The target is a histone family DNA-binding protein from Myxococcota.

Target sequence: MTKQELIDRVYAKYGKPANLTKKAVGDIIGGVFEELSDYFVKEKVTKKLTPRFTFPGFGTFTKKHREARKGRHPQTGAEITIGATDTLTFSIGSDLKATMNERSS

Starting minibinder sequence: MSEKERREIEKELVMLLIRLVVARLMVRGKGKDSPKTRRFLNNLERALKRMKRRLEKMDQDDEDVQGFMQFVDFMLSKVKKLKS

Folding the sequences together gives this model.
């Protein structure tokens, strides 16, 4: 599924009956992901706080920070410094997981 | 906080995020000085401040409370920028 296919489905099912344009539906969908991107770029992992966002019934996106560490170059075996990184991980919500695995609906 | 209360706050935060996105689109389209846009921004800011006050009454050592507060402050910062 592409972004445009998602927009088309949401528009047909929810947007059109609500007298919204497809452009408005697409702008709102895109805007949500832009705001979440801005949030995870801006907010840093600290000892007290891990930035996260939960969409109820779906799951939680969590920012992860991995400190710089020593490693080995895969071709030479030489010791190298692996720089600190940030990423997002996803934890599936219990409702969605149950629906995917245990229920016929 | 209870599981029920946490779920309620999470749903409200999603709705506040959607309202922030709509506010951005209204500012881009009609401008921040339009009466409808100004009313929308003021109502959104009030709702965010109300959620912040609710969270401030909770256990500040609770990781969920801390995370919710951070997200609310992020959105408040965005609203203030839109109004400026």
């Amino acid at each position: 599924m592409t972004k445009q296919e998602l927009i088309d489905r949401v528009y047909a099912k929810y947007g059109k009956p609500a007298n919204l344009t497809k452009k408005a539906v697409g702008d709102i969908i895109g805007g949500v992901f832009e705001e979440l991107s801005d949030y995870f770029v801006k907010e840093k992992v600290t000892k007290k706080l891990t930035p996260r966002f939960t969409f109820p019934g779906f799951g939680t996106f969590t920012k992860k920070h991995r400190e710089a560490r020593k490693g080995r170059h895969p071709q030479t075996g030489a010791e190298i410094t692996i720089g600190a990184t940030d990423t997002l991980t996803f934890s599936i919500g219990s409702d969605l997981k149950a629906t995917m695995n245990e229920r016929s609906s | 906080m209870s599981e029920k209360e946490r779920r309620e706050i999470e749903k409200e935060l999603v709705m506040l995020l959607i309202r922030l996105v709509v506010a951005r689109l209204m500012v881009r389209g009609k401008g921040k000085d339009s009466p409808k846009t100004r009313r929308f921004l003021n109502n959104l800011e009030r709702a965010l401040k109300r959620m912040k006050r609710r969270l401030e009454k909770m256990d500040q050592d609770d990781e969920d409370v801390q995370g919710f507060m951070q997200f609310v402050d992020f959105m408040l910062s965005k609203v203030k920028k839109l109004k400026s």

All structures and binding outcomes here are computed, and none has been measured.

## Mutant 1

With threonine in place of Glu10 and phenylalanine in place of Gln70, the binder is, by the model's reckoning, far weaker than the starting design. Glu10 lay against target Thr54 and Pro56, while Gln70 hydrogen-bonded to target Tyr39 and Glu43. Phenylalanine cannot make those bonds, but the complex is not reliably placed, and neither edit can be singled out.

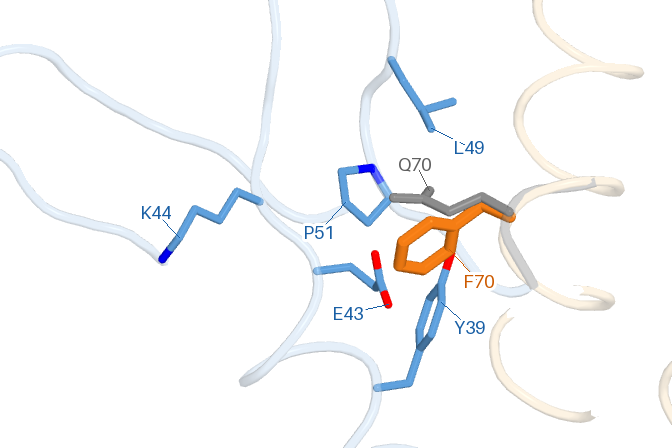
Phenylalanine (orange) in place of Gln70 (gray), overlaid on the earlier pose, near target Tyr39, Glu43 and Leu49 (blue). In every panel, a dashed line is a polar contact in that particular model; the text counts only contacts that most of the models share.

## Mutant 2

Glycine in place of Leu20, with tyrosine in place of Gln70, appears to leave predicted affinity much lower. No dependable pose emerges. Glycine removes the side chain that rested on target Glu35 and may loosen the binder's first helix, though the tyrosine could also contribute.

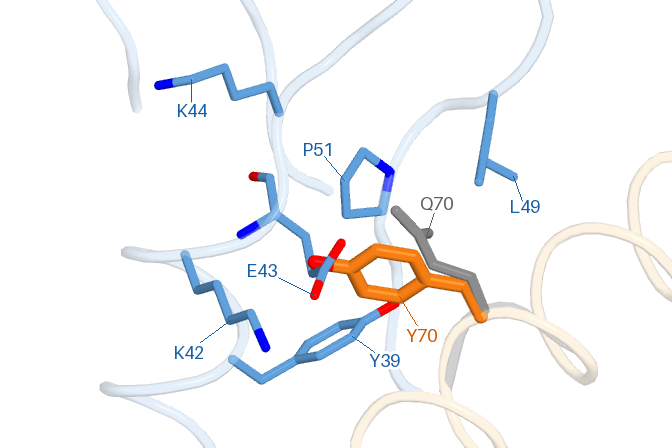
Tyrosine in place of Gln70, overlaid on the earlier pose, near target Tyr39, Glu43 and Leu49.

## Mutant 3

Tyrosine alone in place of Gln70 is predicted to bind worse. The ring still touches target Leu49, but the hydrogen bonds to Tyr39 and Glu43 disappear. Elsewhere, binder Val22 reaches target Ile28 and binder Leu20 leaves Glu35. The decline is milder than in mutant 2, suggesting that the glycine there added harm.

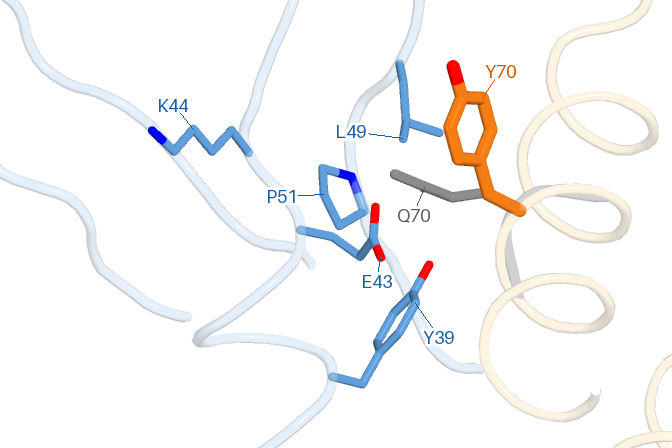
Tyrosine in place of Gln70, near target Tyr39, Glu43 and Leu49.

## Mutant 4

Tryptophan in place of Leu20, together with asparagine in place of Ser77, strongly disfavors binding in the model. Leu20 met target Glu35, whereas Ser77 only grazed target Lys42. A bulky ring may fit poorly, but the pose is uncertain and the edits are not separated.

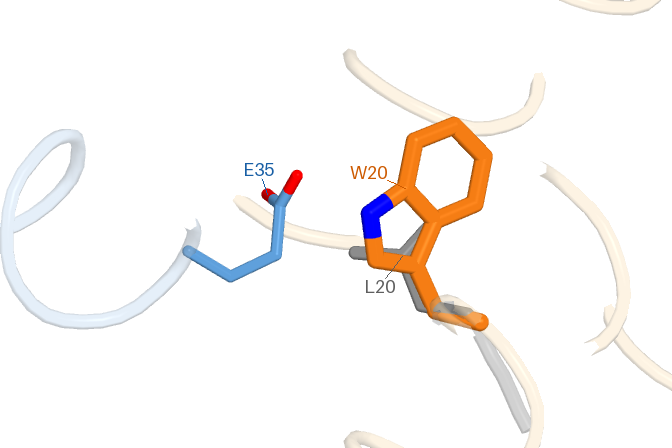
Tryptophan in place of Leu20, beside target Glu35.

## Mutant 5

With lysine in place of Gln70, the model reckons the binder weaker than the best design so far, still the starting one. Lysine forms a salt bridge with target Glu43 and keeps the Leu49 contact, but loses the hydrogen bond to Tyr39. Glutamine's amide, able both to donate and to accept, seems to suit this site better than a charge.

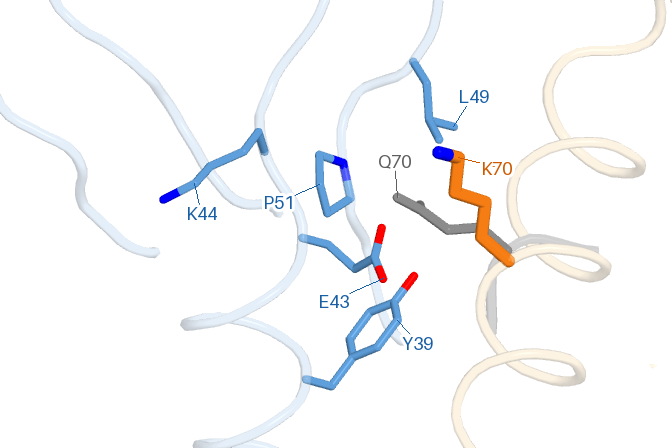
Lysine in place of Gln70, near target Tyr39, Glu43 and Leu49.

## Mutant 6

Tyrosine in place of Arg24, with isoleucine in place of Gly67, would seem to lower computed affinity sharply. Arg24 formed salt bridges with target Glu34 and Glu35, and Gly67 lay at the fringe of target Tyr39 and Leu49. Lost charge or added bulk could be responsible, but no trustworthy pose distinguishes them.

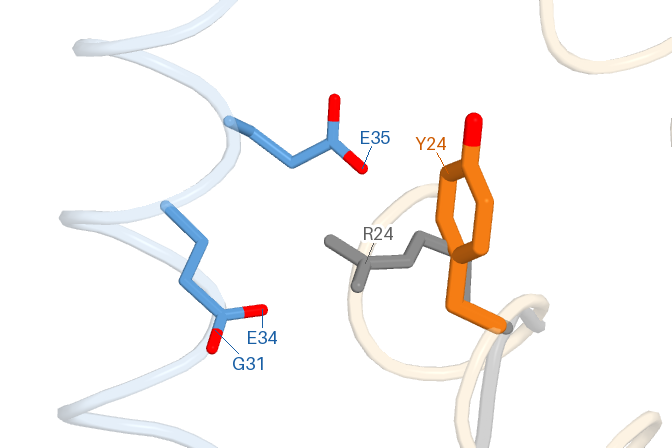
Tyrosine in place of Arg24, overlaid on the earlier pose, near target Glu34 and Glu35.

## Mutant 7

For tyrosine in place of Glu10, the prediction is much poorer binding. This single edit alters the side chain lying against target Thr54 and Pro56. The model cannot place the complex with confidence, so contacts do not explain the loss.

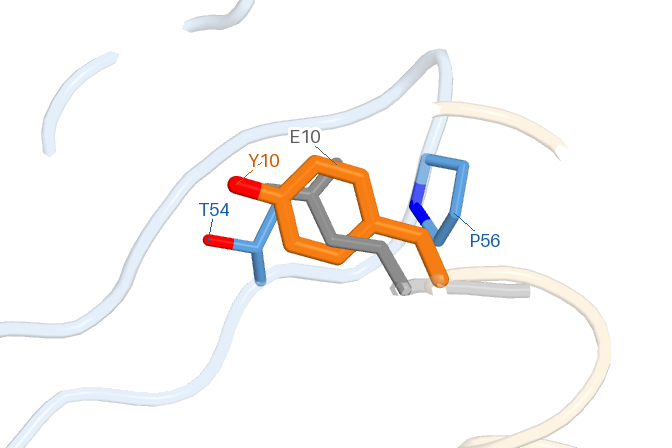
Tyrosine in place of Glu10, near target Thr54 and Pro56.

## Mutant 8

Lysine in place of Leu17 heavily disfavors predicted binding. Leu17 sat against target Leu36, Phe53 and Glu35. No reliable pose remains, but burying a charge in this largely hydrophobic patch probably costs more than pairing with Glu35 could repay.

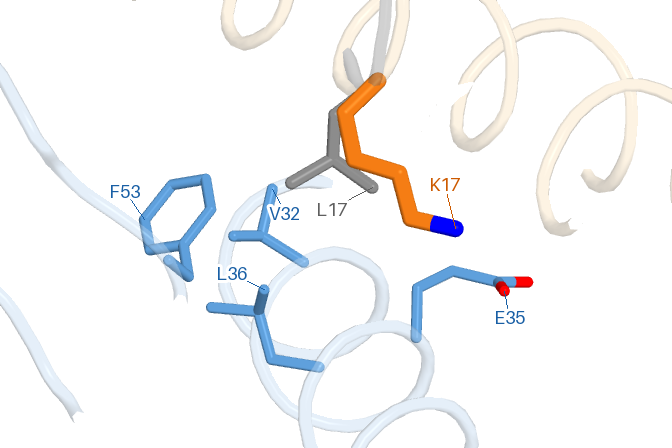
Lysine in place of Leu17, overlaid on the earlier pose, among target Val32, Glu35, Leu36 and Phe53.

## Mutant 9

Isoleucine in place of Leu17 and methionine in place of Glu63 give, by the model's estimate, a far weaker binder with no settled pose. Glu63 had a backbone hydrogen bond with target Arg52. Isoleucine stays hydrophobic but branches nearer the backbone, so shape may matter at position 17, although its effect is not isolated.

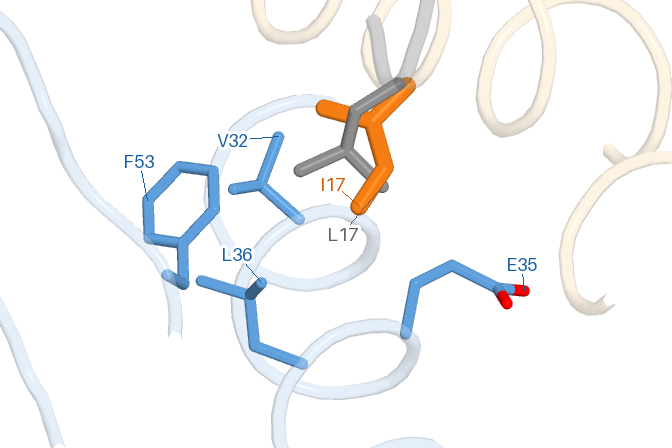
Isoleucine in place of Leu17, among target Val32, Glu35, Leu36 and Phe53.

## Mutant 10

Tryptophan in place of Glu10, with arginine in place of Glu63, appears to leave modelled affinity lower. Tryptophan keeps target Thr54 and Pro56, reaches Phe53 and hydrogen-bonds to Thr54, so a large ring can fit here. Arg63, however, holds no stable contact, perhaps repelled by target Arg52, and binder Leu20 loses Glu35.

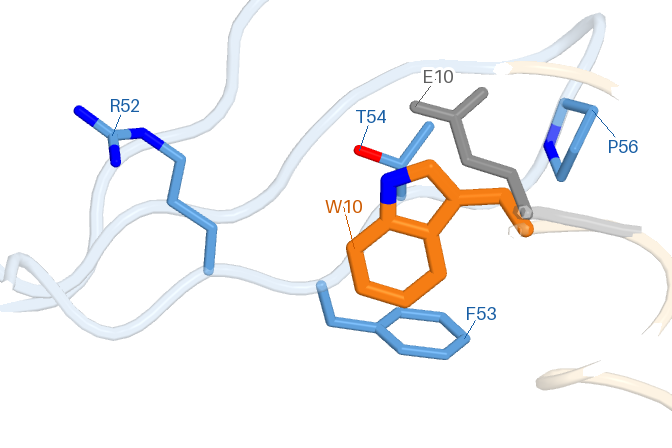
Tryptophan in place of Glu10, near target Phe53, Thr54 and Pro56.

## Mutant 11

With serine in place of Arg7 and asparagine in place of Phe71, binding is predicted to be much worse. Arg7 only brushed the target, whereas Phe71 nestled against target Tyr39 and Phe53. Losing that aromatic packing is the likelier cause, though the edits come together and the pose is unresolved.

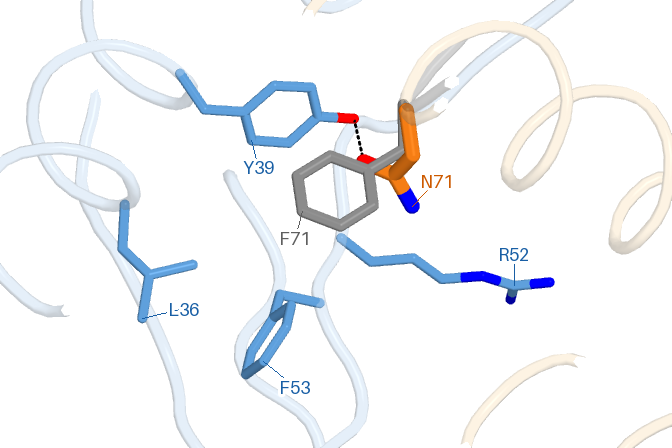
Asparagine in place of Phe71, near target Leu36, Tyr39 and Phe53.

## Mutant 12

Glutamine in place of Arg7, with lysine in place of Arg24, favors binding in the model, and both edits carry forward. Arg7 had skimmed target Pro56, Gly57 and Asp95, while Gln7 makes no lasting contact. Lys24 keeps the salt bridge to target Glu35 but not Glu34. These contacts do not explain the gain, and neither edit can take sole credit.

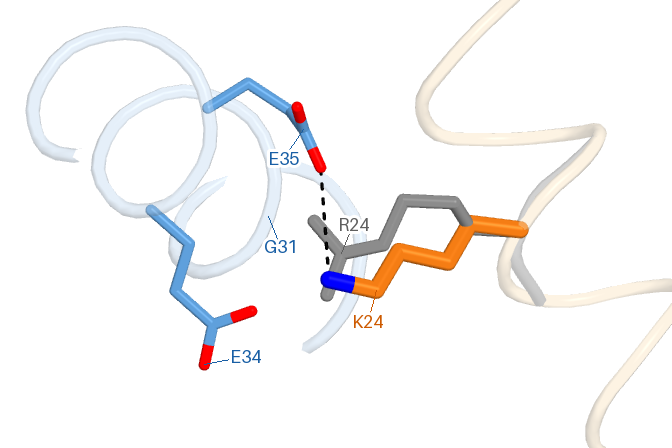
Lysine in place of Arg24, near target Glu34 and Glu35.

## Mutant 13

Arginine in place of Lys11 and aspartate in place of Leu20 make a binder that the model rates far below the best design so far. Lys11 rested on target Pro56. Aspartate would put a negative charge beside target Glu35, a plausible penalty, but there is no credible pose or separate test to confirm it.

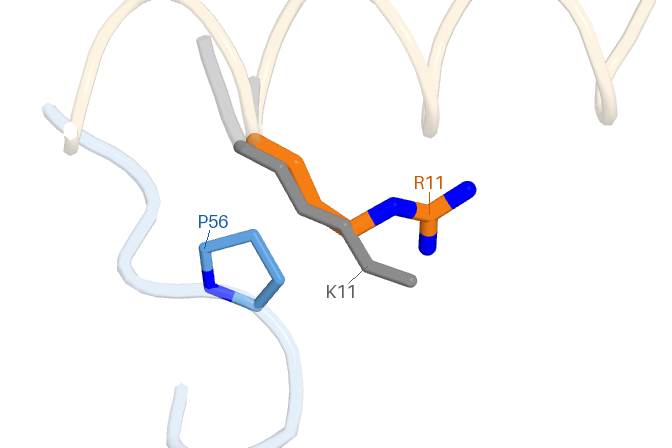
Arginine in place of Lys11, beside target Pro56.

## Mutant 14

Isoleucine in place of Gln66 would seem to leave predicted affinity about where it was, and is not kept. Gln66 hardly reached target Lys48 and Leu49, whereas isoleucine settles against Leu49. That gain may be offset by the loss of hydrogen bonds from binder Glu63 to target Arg52 and from binder Gln70 to target Tyr39.

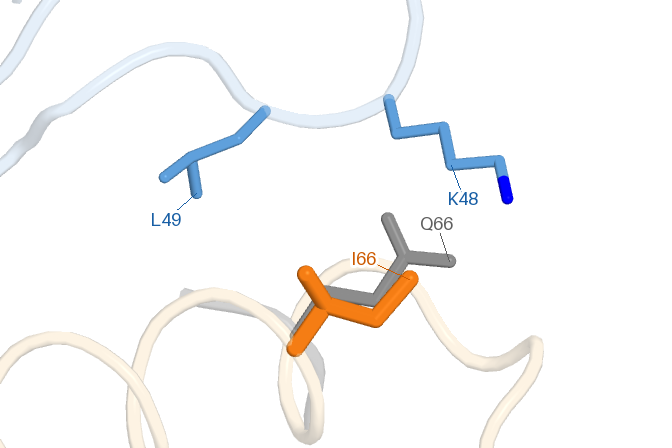
Isoleucine in place of Gln66, near target Lys48 and Leu49.

## Mutant 15

Leucine in place of Phe74 is expected to bind much worse. The ring spanned target Asp38, Tyr39 and Lys42, but leucine reaches only Tyr39, suggesting that this surface needs a broad side chain. Binder Leu20 and Glu63 also lose contacts. Binder Glu10 gains a hydrogen bond to target Thr54, and binder Arg28 pairs with target Asp27 while nearing the like charge of Lys23.

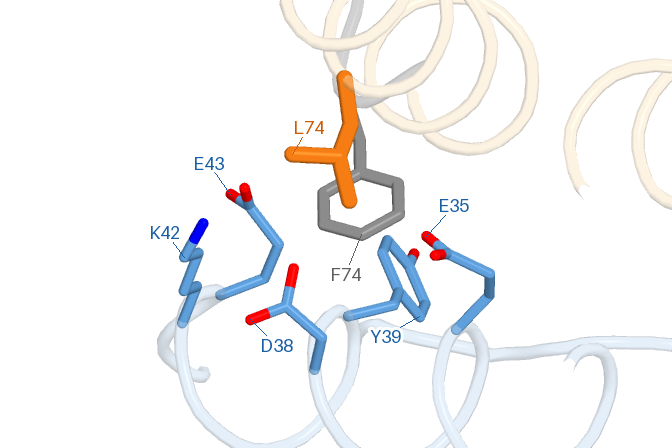
Leucine in place of Phe74, near target Asp38, Tyr39 and Lys42.

## Mutant 16

Asparagine in place of Gly67 favors predicted binding and is carried forward. The new side chain lies against target Leu49 and Arg52, apparently filling space that glycine left empty, and may also steady the binder's third helix. Binder Glu63 trades its backbone hydrogen bond with Arg52 for a salt bridge, and Gln70 gains packing against target Tyr39.

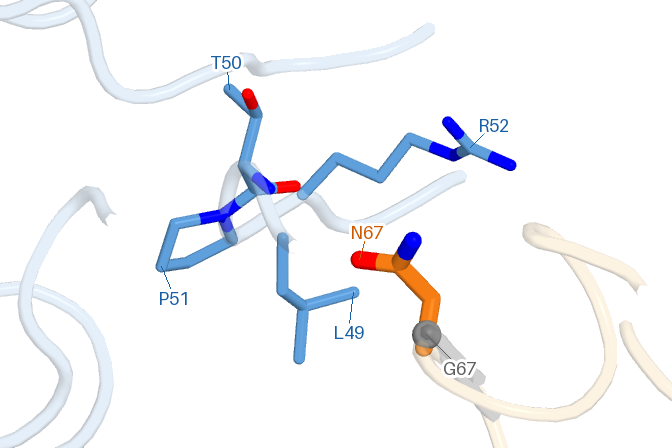
Asparagine in place of Gly67, near target Leu49 and Arg52.

## Mutant 17

With phenylalanine in place of Leu25 and threonine in place of Asp64, the computed binding is far weaker than for the best design so far. Phenylalanine touches target Asp27 as leucine did, but threonine gives up the salt bridge to target Arg52. That loss is the likelier cause, though not isolated, and a new bridge from binder Lys24 to target Glu34 does not compensate.

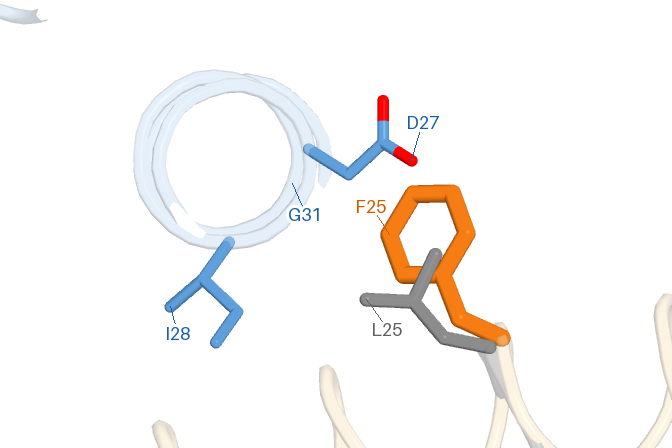
Phenylalanine in place of Leu25, near target Asp27 and Ile28.

## Mutant 18

Alanine in place of Glu63, with glutamine in place of Asn67, appears to leave predicted affinity about unchanged, and neither is kept. Alanine loses the salt bridge to target Arg52, glutamine touches Arg52 but not Leu49, and binder Gln70 no longer packs against target Tyr39. The Glu63 bridge thus seems dispensable, at least alongside Gln67.

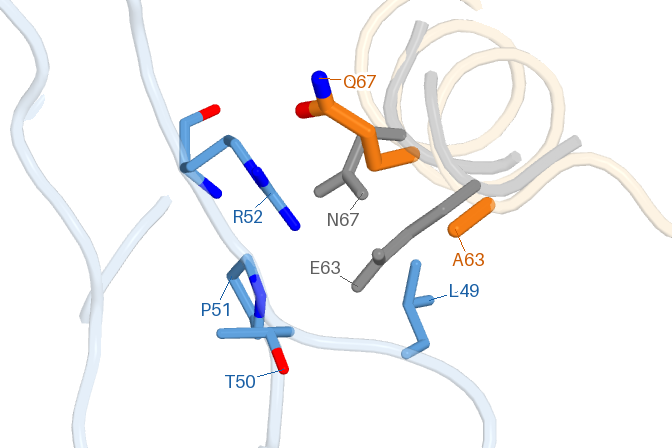
Glutamine in place of Asn67 and alanine in place of Glu63, near target Leu49 and Arg52.

## What the predictions favor

The best design overall is mutant 16, carrying Gln7, Lys24 and Asn67. It is predicted to bind far better than the start, with a confidently modelled interface.

Final sequence: MSEKERQEIEKELVMLLIRLVVAKLMVRGKGKDSPKTRRFLNNLERALKRMKRRLEKMDQDDEDVQNFMQFVDFMLSKVKKLKS

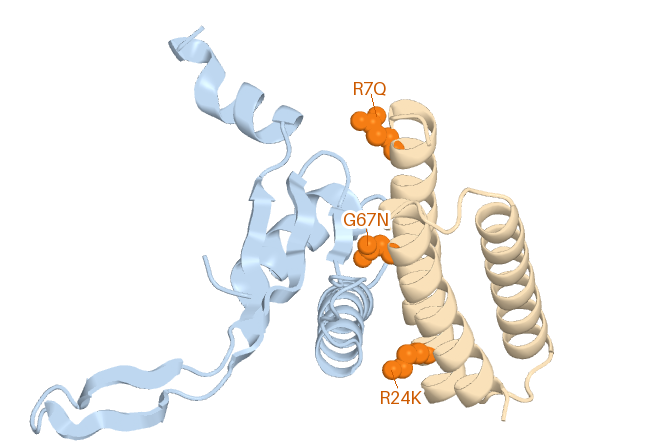
The final complex, with the target pale blue, the binder pale orange and the changed side chains as orange spheres.

The predictions favor a hydrophobic center. On the binder's first helix, Val14, Leu17 and Val21 cover target Ile28, Val32, Leu36, Phe53 and Phe55. On the third, aromatic rings at 71 and 74 lie against target Tyr39. Single edits give the clearest support for Leu17, Phe74, Glu10 and Gln70.

Around this center, the modelled interface pairs positive binder residues at 24 and 78 with target Glu35 and Asp38, and an acid at 64 with target Arg52. It favors amides at 70, hydrogen-bonding to target Tyr39 and Glu43, and at 67, resting on Arg52.

Edits to avoid are lysine at 17, tyrosine at 10, leucine at 74, and tyrosine or lysine at 70. Replacing Leu20, Asp64 or Phe71 also looks risky, though each was changed only in paired edits. Added contacts alone do not ensure better predicted binding, particularly when existing hydrogen bonds are lost.